A tyrosine on a short stretch of helix is the landmark of this site, with hydrophobic side chains, histidines and several arginines around it. The target is a bacterial tyrosine-type recombinase/integrase, possibly a single domain of it, and the binder is a 116-residue nanobody. Every structure and outcome here is computed, and none has been measured in an experiment.

Target sequence: MFDNRKHLTSREVERLLEAIKGSRNAPRDFCLVLLMYRHGLRVSEACRLRLDQVDTKSRQLHVTRLKGGLSTTHPLRGDELRAIQKWLSVRGKLKPESKAFFVSEQKKPLHRSTVNLSRWKSFCPIASAK

Starting nanobody: EVQLQASGGGLVQAGGSLRLSCAASRSILSFGMTGWYRQAPGKQRELVASIVIAGTTNYPDSVKGRFAISRDNAENTVYLQMNSLKPEDTAVYYCNTRGFFGPDFWGQGTQVTVSS

Co-folded model of the target and the binder:
């Protein structure tokens, strides 16, 4: 379990990624956390990510930054592409009408409340170091 | 709490170079994005360089080709190499980092003054 810190360390992110593998929305949530970690996305930026920002053929992520950030394009690594493809397979079976890259089980764009730190701490059985 | 210590500022003539350093109290791999901002008197703070965990760097057009951000994971340090400096680069320079799922953290500024 994480302490009351308002952010996660890289080790905690790794543990979260492992814990997600056995969870209900594993392909979606794994992809979400991995992209947020590698590309420095805020929760709101990840939740607003559109299908057309993720280009698997050219291996690029088009990052839109909020609040005065600099929007740009990042290359995607092989493990990220695998996670994206696993999620897109699951997403495709849902047949959502939304253009959002990440959707809920109700086929709607993910809400920030679904992705907040407090909720994710409850899914992760990571104990704090003594 | 994350502590960031920026250093390396000073006075330099136009056309010169400076290298700024930002030492972090924790591994820089714990931060999704690290960046350098600057603020001149009477102006808004602006981003001049950023680097994300994946290694991608970004710069606004005003400094592109002259500034380079880099990191040393073993030393928990991020650098800003500033070349071909101009008087309009005069500002207080701040380093900033974004914690994963967390807020931004800011260092104290370091003054850069470029004389003509």
């Amino acid at each position: 379990m994480f302490d009351n810190r308002k952010h996660l360390t890289s080790r905690e992110v790794e543990r979260l990624l492992e814990a997600i593998k056995g969870s209900r929305n594993a392909p979606r949530d794994f992809c979400l956390v991995l992209l947020m970690y590698r590309h420095g996305l805020r929760v709101s930026e990840a939740c607003r990510l559109r299908l057309d920002q993720v280009d698997t053929k050219s291996r690029q992520l088009h990052v839109t930054r909020l609040k005065g950030g600099l929007s740009t394009t990042h290359p995607l690594r092989g493990d990220e592409l695998r996670a994206i493809q696993k999620w897109l397979s699951v997403r495709g079976k849902l047949k959502p009408e939304s253009k959002a890259f990440f959707v809920s089980e109700q086929k709607k764009p993910l809400h920030r409340s679904t992705v907040n730190l407090s909720r994710w701490k409850s899914f992760c059985p990571i104990a704090s170091a003594k | 709490e994350v502590q960031l210590q920026a250093s390396g500022g000073g006075l330099v003539q136009a056309g010169g170079s400076l290298r700024l350093s930002c030492a972090a109290s924790r591994s820089i791999l714990s931060f999704g994005m690290t960046g350098w901002y600057r603020q001149a008197p009477g102006k808004q703070r602006e981003l001049v360089a950023s680097i994300v965990i994946a290694g991608t760097t970004n710069y606004p057009d005003s400094v592109k080709g002259r500034f380079a951000i880099s990191r040393d994971n073993a030393e928990n340090t991020v650098y800003l190499q500033m070349n071909s400096l101009k008087p309009e680069d005069t500002a207080v320079y701040y380093c900033n980092t974004r914690g994963f799922f967390g807020p931004d953290f800011w260092g104290q500024g370091t003054q850069v003054t470029v004389s003509s």

Residues are numbered sequentially along each chain, not by an antibody scheme. Each trial mutates the working design, meaning the best nanobody so far.

## Trial 1: R26K/V52Q

The binder's Arg26, in CDR1, lies near the like charge of target Arg5, while its Val52, in CDR2, rests against target His39 and His74. Which is predicted to bind more tightly, the R26K/V52Q variant or the starting design?

Result: The starting design, by a wide margin. The variant cannot be placed on the target with confidence, so there are no new contacts to read. A longer, polar glutamine may fit poorly against the histidines, but this trial cannot separate the two mutations.

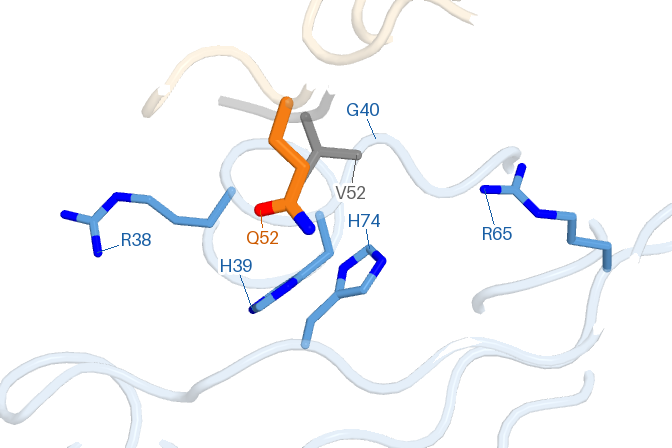
V52Q beside target Arg38, His39, Arg65 and His74, with the old side chain gray, the new one orange and target residues blue. Each close-up shows one of several predicted models, with close polar atoms joined by dashes; a bond that most other predictions lack is treated as absent in the text.

## Trial 2: R98F

In CDR3, Arg98 forms a salt bridge with target Glu45 and a hydrogen bond to the backbone of target Gly40. It also leans on target Arg42 and lies near target Arg65, despite their like charges. Does R98F reduce the predicted affinity?

Result: Yes, it seems to fall sharply. The nanobody shifts, Phe98 meets target Asn116, Arg119 and Trp120, and binder Phe100 loses its backbone hydrogen bond with target Leu8. The arginine's polar interactions, which a phenyl ring cannot supply, probably help position CDR3.

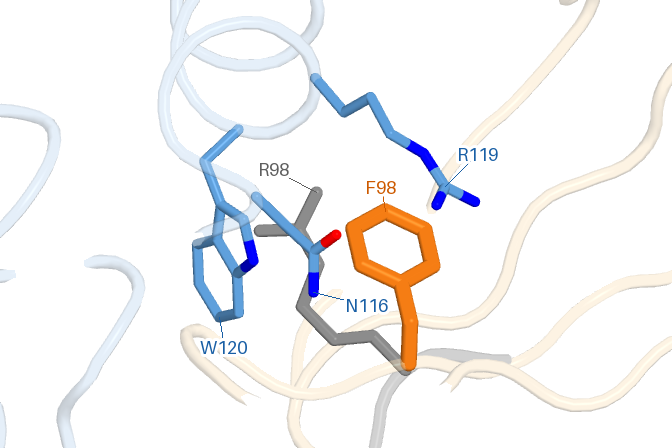
R98F with target Asn116, Arg119 and Trp120, the old binder laid onto the new pose.

## Trial 3: A54F

Ala54 of CDR2 touches target Arg38, and their backbones share a hydrogen bond. Can we order A54F without expecting to lose binding?

Result: No, predicted binding drops. Phe54 reaches target Arg38 and Arg77, but the backbone hydrogen bond is gone. Aromatic rings often stack well on arginine, yet here the bulk may hold the two backbones apart.

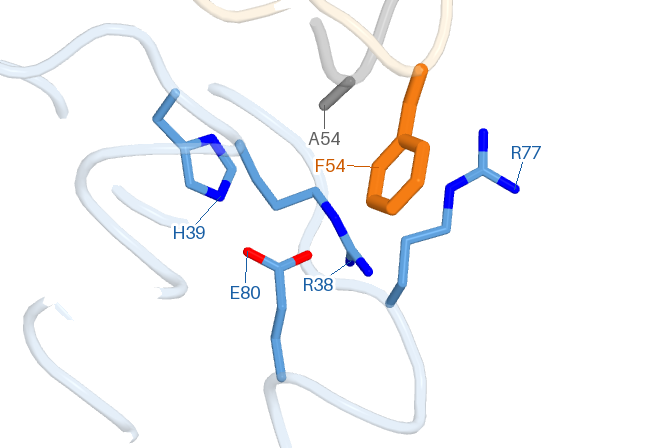
A54F with target Arg38, His39, Arg77 and Glu80.

## Trial 4: V52Y

The binder's Val52 offers a compact, branched surface to target His39 and His74. In which direction does the modelled affinity move with V52Y?

Result: Downward. Tyr52 keeps both histidine contacts and adds a hydrogen bond to target Arg65, but binder Ala54 loses its packing and backbone bond with target Arg38. Making room for the ring appears to cost the loop more than the new bond repays.

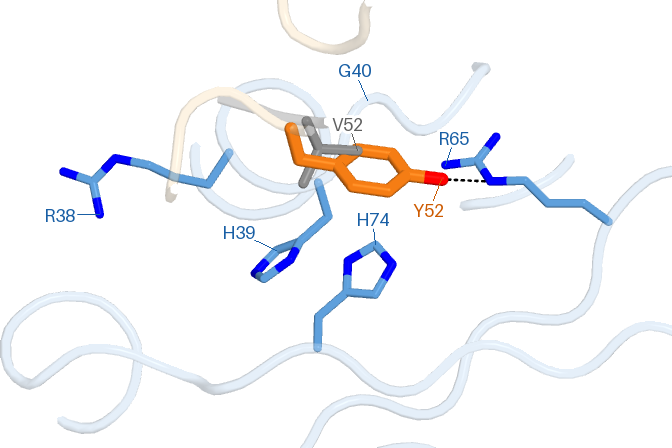
V52Y with target Arg38, His39, Arg65 and His74.

## Trial 5: N58R

Asn58 of CDR2 lies against Thr72, on a target strand, and hydrogen-bonds to it. True or false: the N58R variant is predicted to bind less tightly than the working design.

Result: True. Arg58 contacts and hydrogen-bonds to target His74, and the nanobody changes position. Although new contacts form elsewhere, binder Val52 leaves target His39 and His74, and binder Ile53 leaves target Arg38. The long side chain may be unseating the rest of CDR2.

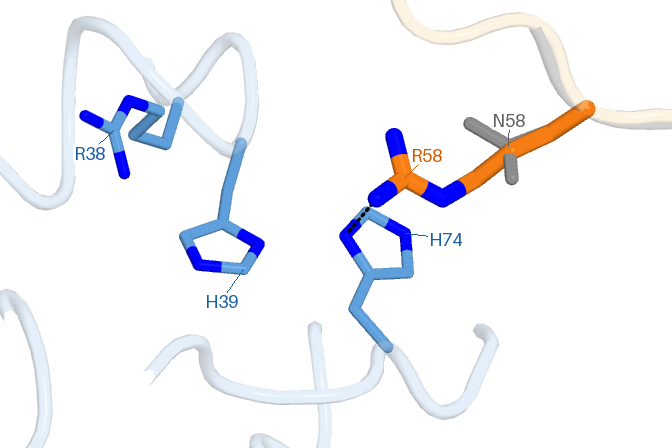
N58R with target Arg38, His39 and His74, the old binder laid onto the new pose.

## Trial 6: N58S/P103D

The binder's Asn58 still bonds to target Thr72, and Pro103 of CDR3 rests on target Lys6. Compare the N58S/P103D variant with the working design: which is expected to bind more tightly?

Result: The variant, which becomes the working design. Ser58 touches target Leu70 instead of Thr72, and Asp103 stays against Lys6. A negative charge plausibly suits this basic stretch of the target, and a small serine may fit easily by the strand, but neither mutation can be credited alone.

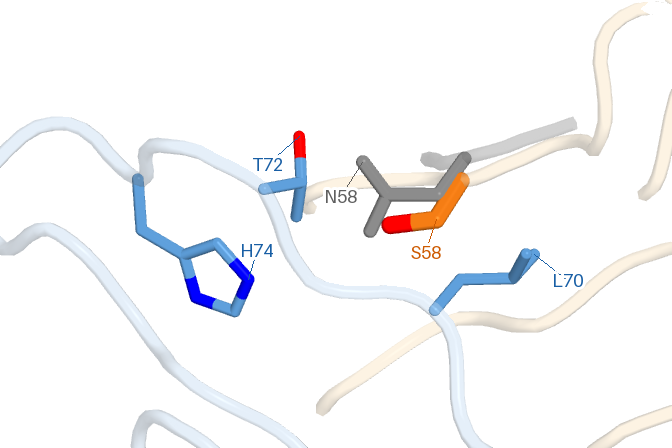
N58S with target Leu70, Thr72 and His74.

## Trial 7: V52Y

With Ser58 and Asp103 in place, the binder's Val52 still sits against target His39 and His74. Does V52Y reduce the computed affinity in this background?

Result: Yes, it seems to decrease steeply. Tyr52 lies against target Arg65 and His74, this time without a hydrogen bond. Binder Ala54 again loses its hold on target Arg38, and seeing that loss in both backgrounds suggests that tyrosine is too large here.

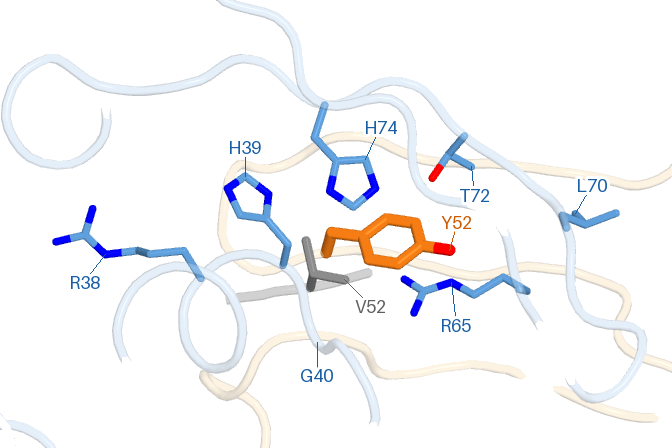
V52Y with target Arg38, His39, Arg65, Leu70, Thr72 and His74.

## Trial 8: F100L

Phe100 of CDR3 occupies a hydrophobic patch formed by target Leu8, Val33, Met36 and Tyr37. Could we order F100L and expect binding to survive?

Result: Yes, binding is predicted to improve, and F100L joins the working design. Leu100 itself touches less of the patch, just Met36 and Tyr37. Elsewhere, binder Ile53 gains a backbone hydrogen bond with target Arg38 and binder Val2 meets target His7, while binder Ala54 loses a bond to target Arg77. Leucine stays hydrophobic, and its smaller size may let the neighboring loops settle better.

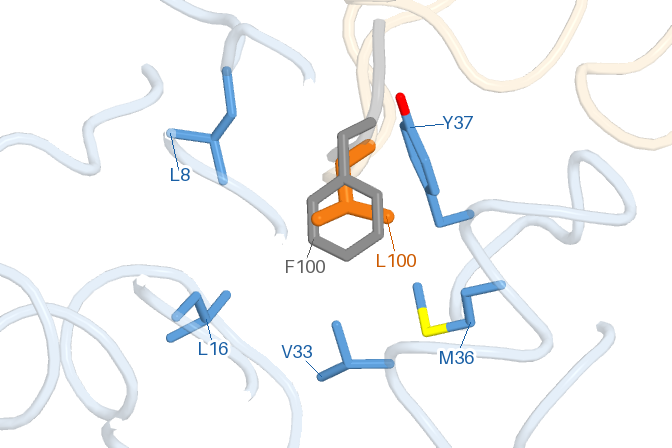
F100L with target Leu8, Leu16, Val33, Met36 and Tyr37.

## Trial 9: F31Q

In CDR1, the ring of Phe31 lies against target His7. Which way does the predicted affinity move with F31Q?

Result: Downward. Gln31 hydrogen-bonds to the backbone of target Leu8 and touches target Thr9 and Tyr37, and other binder residues gain contacts too. These gains do not explain the drop. Perhaps the aromatic contact with His7 is worth more, or burying an amide costs too much.

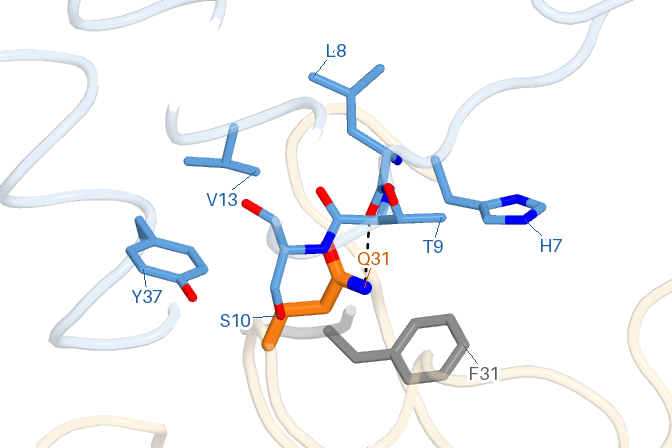
F31Q with target His7, Leu8, Thr9 and Tyr37.

## Trial 10: I53W

Ile53 of CDR2 nestles against target Tyr37 and Arg38, with a backbone hydrogen bond to the latter. True or false: the I53W variant is modelled to bind less tightly than the working design.

Result: True, and by a large margin. Trp53 keeps both neighbors and reaches target Arg77, but the backbone bond disappears, as does the packing of binder Ala54 against Arg38. As at binder positions 52 and 54, a large ring seems to obstruct the close approach of CDR2.

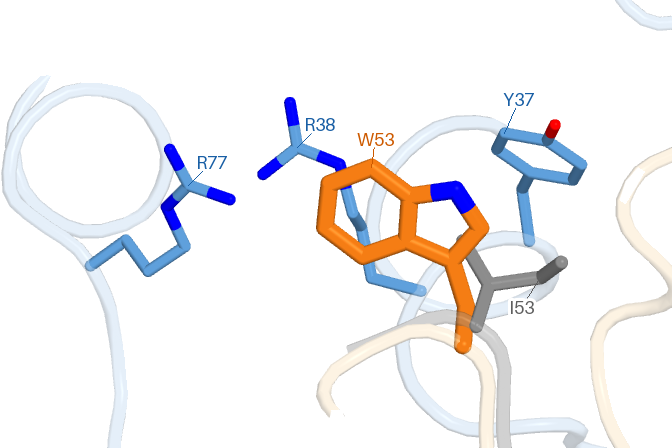
I53W with target Tyr37, Arg38 and Arg77.

## Trial 11: G32P

Gly32 of CDR1 only grazes target Tyr37, His39 and Gly40. Between the G32P variant and the working design, which has the tighter predicted binding?

Result: The variant, so G32P is carried forward. Pro32 settles against Tyr37. Binder Leu100 gains contact with target Leu8, and binder Phe101 gains packing and a backbone hydrogen bond with target Lys6. Proline probably fills space that glycine leaves empty, and it may also stiffen the loop in a useful shape.

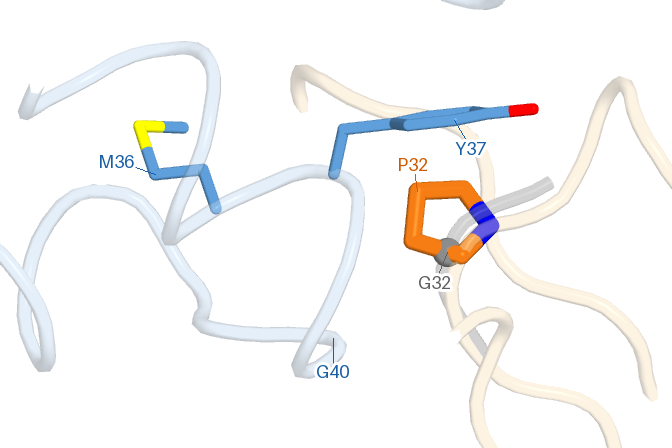
G32P with target Met36, Tyr37 and Gly40.

## Trial 12: R26L

The binder's Arg26 remains close to target Arg5, positive charge beside positive charge. Does R26L lower the predicted affinity?

Result: No, it seems steady, and the working design keeps its arginine. Leu26 just brushes target His7. Binder Ser30 gains contacts with target Thr9 and Ser10, while binder Phe101 trades target Lys6 for Leu8. Any repulsion between the arginines is probably mild, or its relief is offset by these rearrangements.

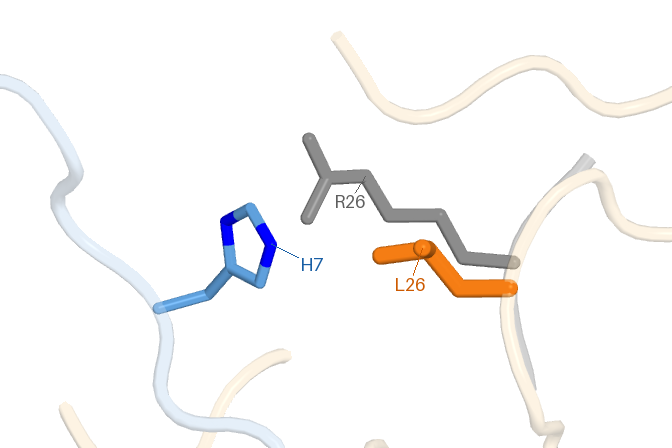
R26L with target His7.

## Trial 13: F101L

Phe101 of CDR3 lies among target Lys6, Met36, Val115, Leu117 and Trp120, with its backbone bonded to that of Lys6. Can we order F101L without a predicted loss of binding?

Result: Yes, modelled binding holds steady, though without a gain the mutation is not kept. Leu101 preserves the backbone bond and the contacts with Lys6, Leu117 and Trp120, giving up Met36 and Val115. A smaller hydrophobic side chain appears to be sufficient.

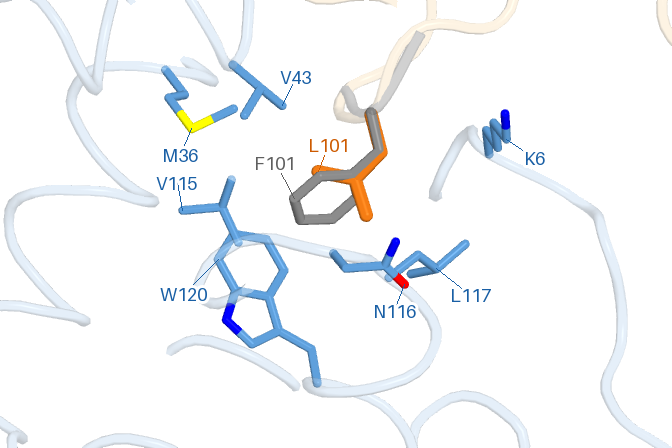
F101L with target Lys6, Met36, Val115, Leu117 and Trp120.

## Trial 14: R26S

Consider a small polar residue in place of binder Arg26, the neighbor of target Arg5. Where does the computed affinity go with R26S?

Result: Nowhere; it stays about level, and the working design is unchanged. Ser26 makes no lasting contact with the target, and binder Ser30 and Phe101 rearrange as they do with R26L. Since arginine, leucine and serine fare alike, this position probably contributes little.

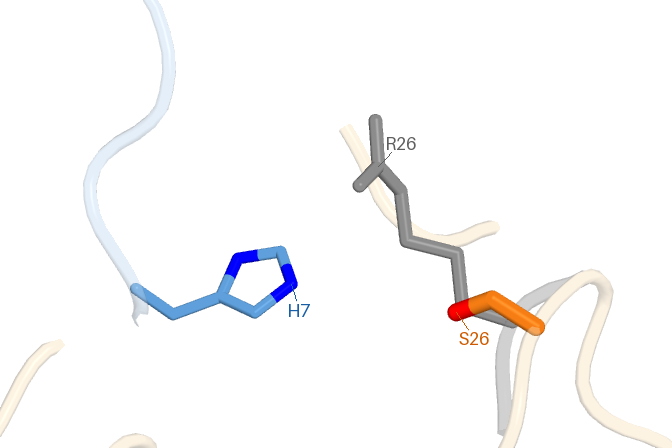
R26S with target His7.

## Trial 15: R98V

In the working design, Arg98 bonds to the backbone of target Gly40 and leans on target Arg42, though its earlier salt bridge is absent. True or false: R98V is predicted to weaken binding.

Result: True. Val98 still touches Arg42 but cannot supply the hydrogen bond. Binder Leu100 and Phe101 find new hydrophobic contacts, yet Phe101 loses its backbone bond with target Lys6, and binder Ser58 leaves target Leu70. Both replacements tried for Arg98 remove the bond to Gly40, which suggests that it is an anchor.

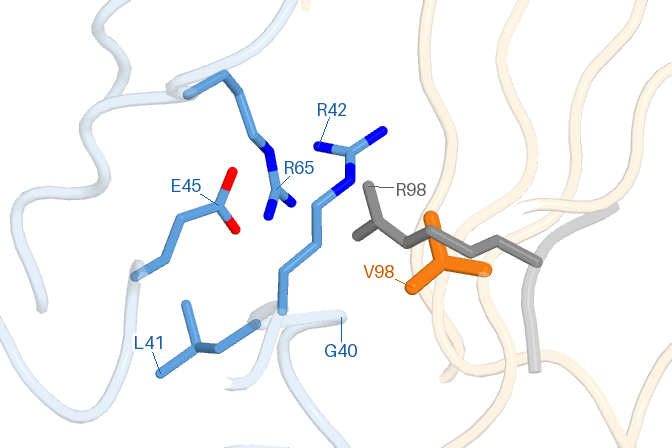
R98V with target Gly40, Arg42, Glu45 and Arg65.

## Trial 16: F101M

The binder's Phe101 bonds to the backbone of target Lys6 and sets its ring among target Met36, Val115, Leu117 and Trp120. Which is expected to bind more tightly, the F101M variant or the working design?

Result: Neither; they look equivalent, and phenylalanine stays. Met101 touches target Lys6, Leu117 and Lys121, while both it and binder Asp103 lack their former hydrogen bonds to the Lys6 backbone. A flexible hydrophobic chain may find enough alternative packing to compensate.

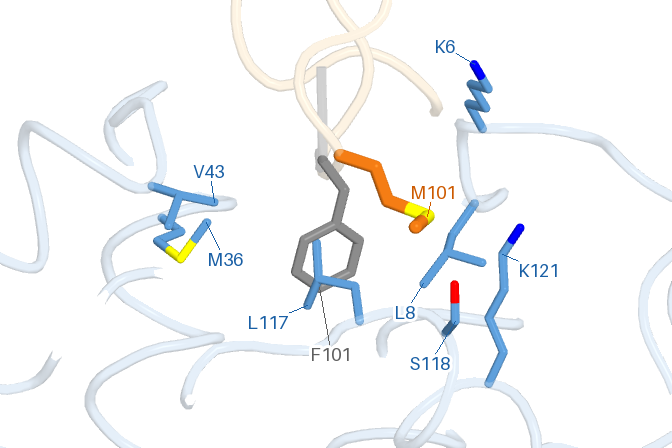
F101M with target Lys6, Met36, Leu117 and Lys121.

## Trial 17: S30G

Ser30 of CDR1 skims the target from His7 through Ser10. Does S30G reduce the modelled affinity?

Result: No, it seems about the same, and serine is retained. Gly30 makes only glancing contact with target Leu8, Thr9, Ser10 and Tyr37. Binder Leu100 lets go of target Leu8, and binder Phe101 of target Lys6. Those contacts also vanish with R26L and R26S, so they appear dispensable.

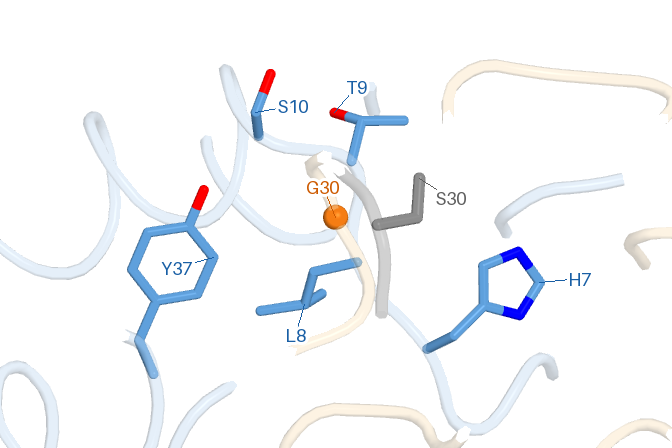
S30G with target His7, Leu8, Thr9, Ser10 and Tyr37.

## What the target wants

The best design overall carries G32P/N58S/F100L/P103D. Its interface is modelled with confidence, and it is predicted to bind far better than the starting nanobody.

Final sequence: EVQLQASGGGLVQAGGSLRLSCAASRSILSFPMTGWYRQAPGKQRELVASIVIAGTTSYPDSVKGRFAISRDNAENTVYLQMNSLKPEDTAVYYCNTRGLFGDDFWGQGTQVTVSS

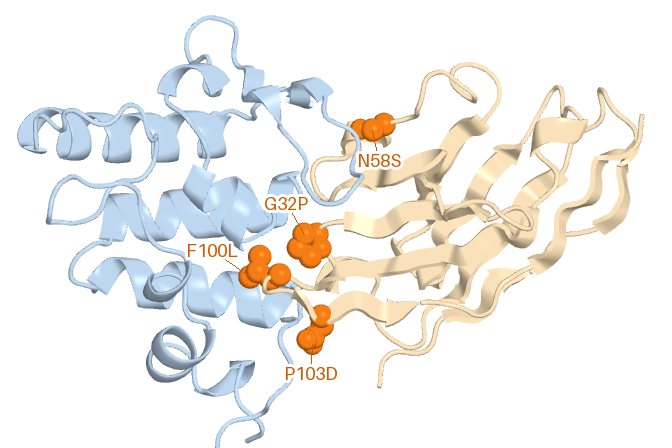
The whole final complex, with the target pale blue, the binder pale orange and the side chains of G32P/N58S/F100L/P103D as orange spheres.

The predictions favor a compact CDR2. Binder Val52, Ile53 and Ala54 fit against target Tyr37, Arg38, His39 and His74, close enough for backbone hydrogen bonds with Arg38. In CDR1, they favor Pro32 against target Tyr37, and phenylalanine over glutamine at position 31, beside target His7.

In CDR3, the preference is for Arg98 bonded to target Gly40, leucine over phenylalanine at position 100, and a hydrophobic residue at 101, where phenylalanine, leucine and methionine serve about equally. Binder Asp103, beside target Lys6 and His7, and Ser58, beside target Leu70, are favored as a pair. Binder positions 26 and 30 tolerate the single mutations tried.

The predictions argue against large aromatic rings at binder positions 52 to 54, arginine at 58, and nonpolar replacements at 98. On this target, a new side-chain contact seldom seems worth the loss of a hydrogen bond to the backbone of Arg38 or Gly40.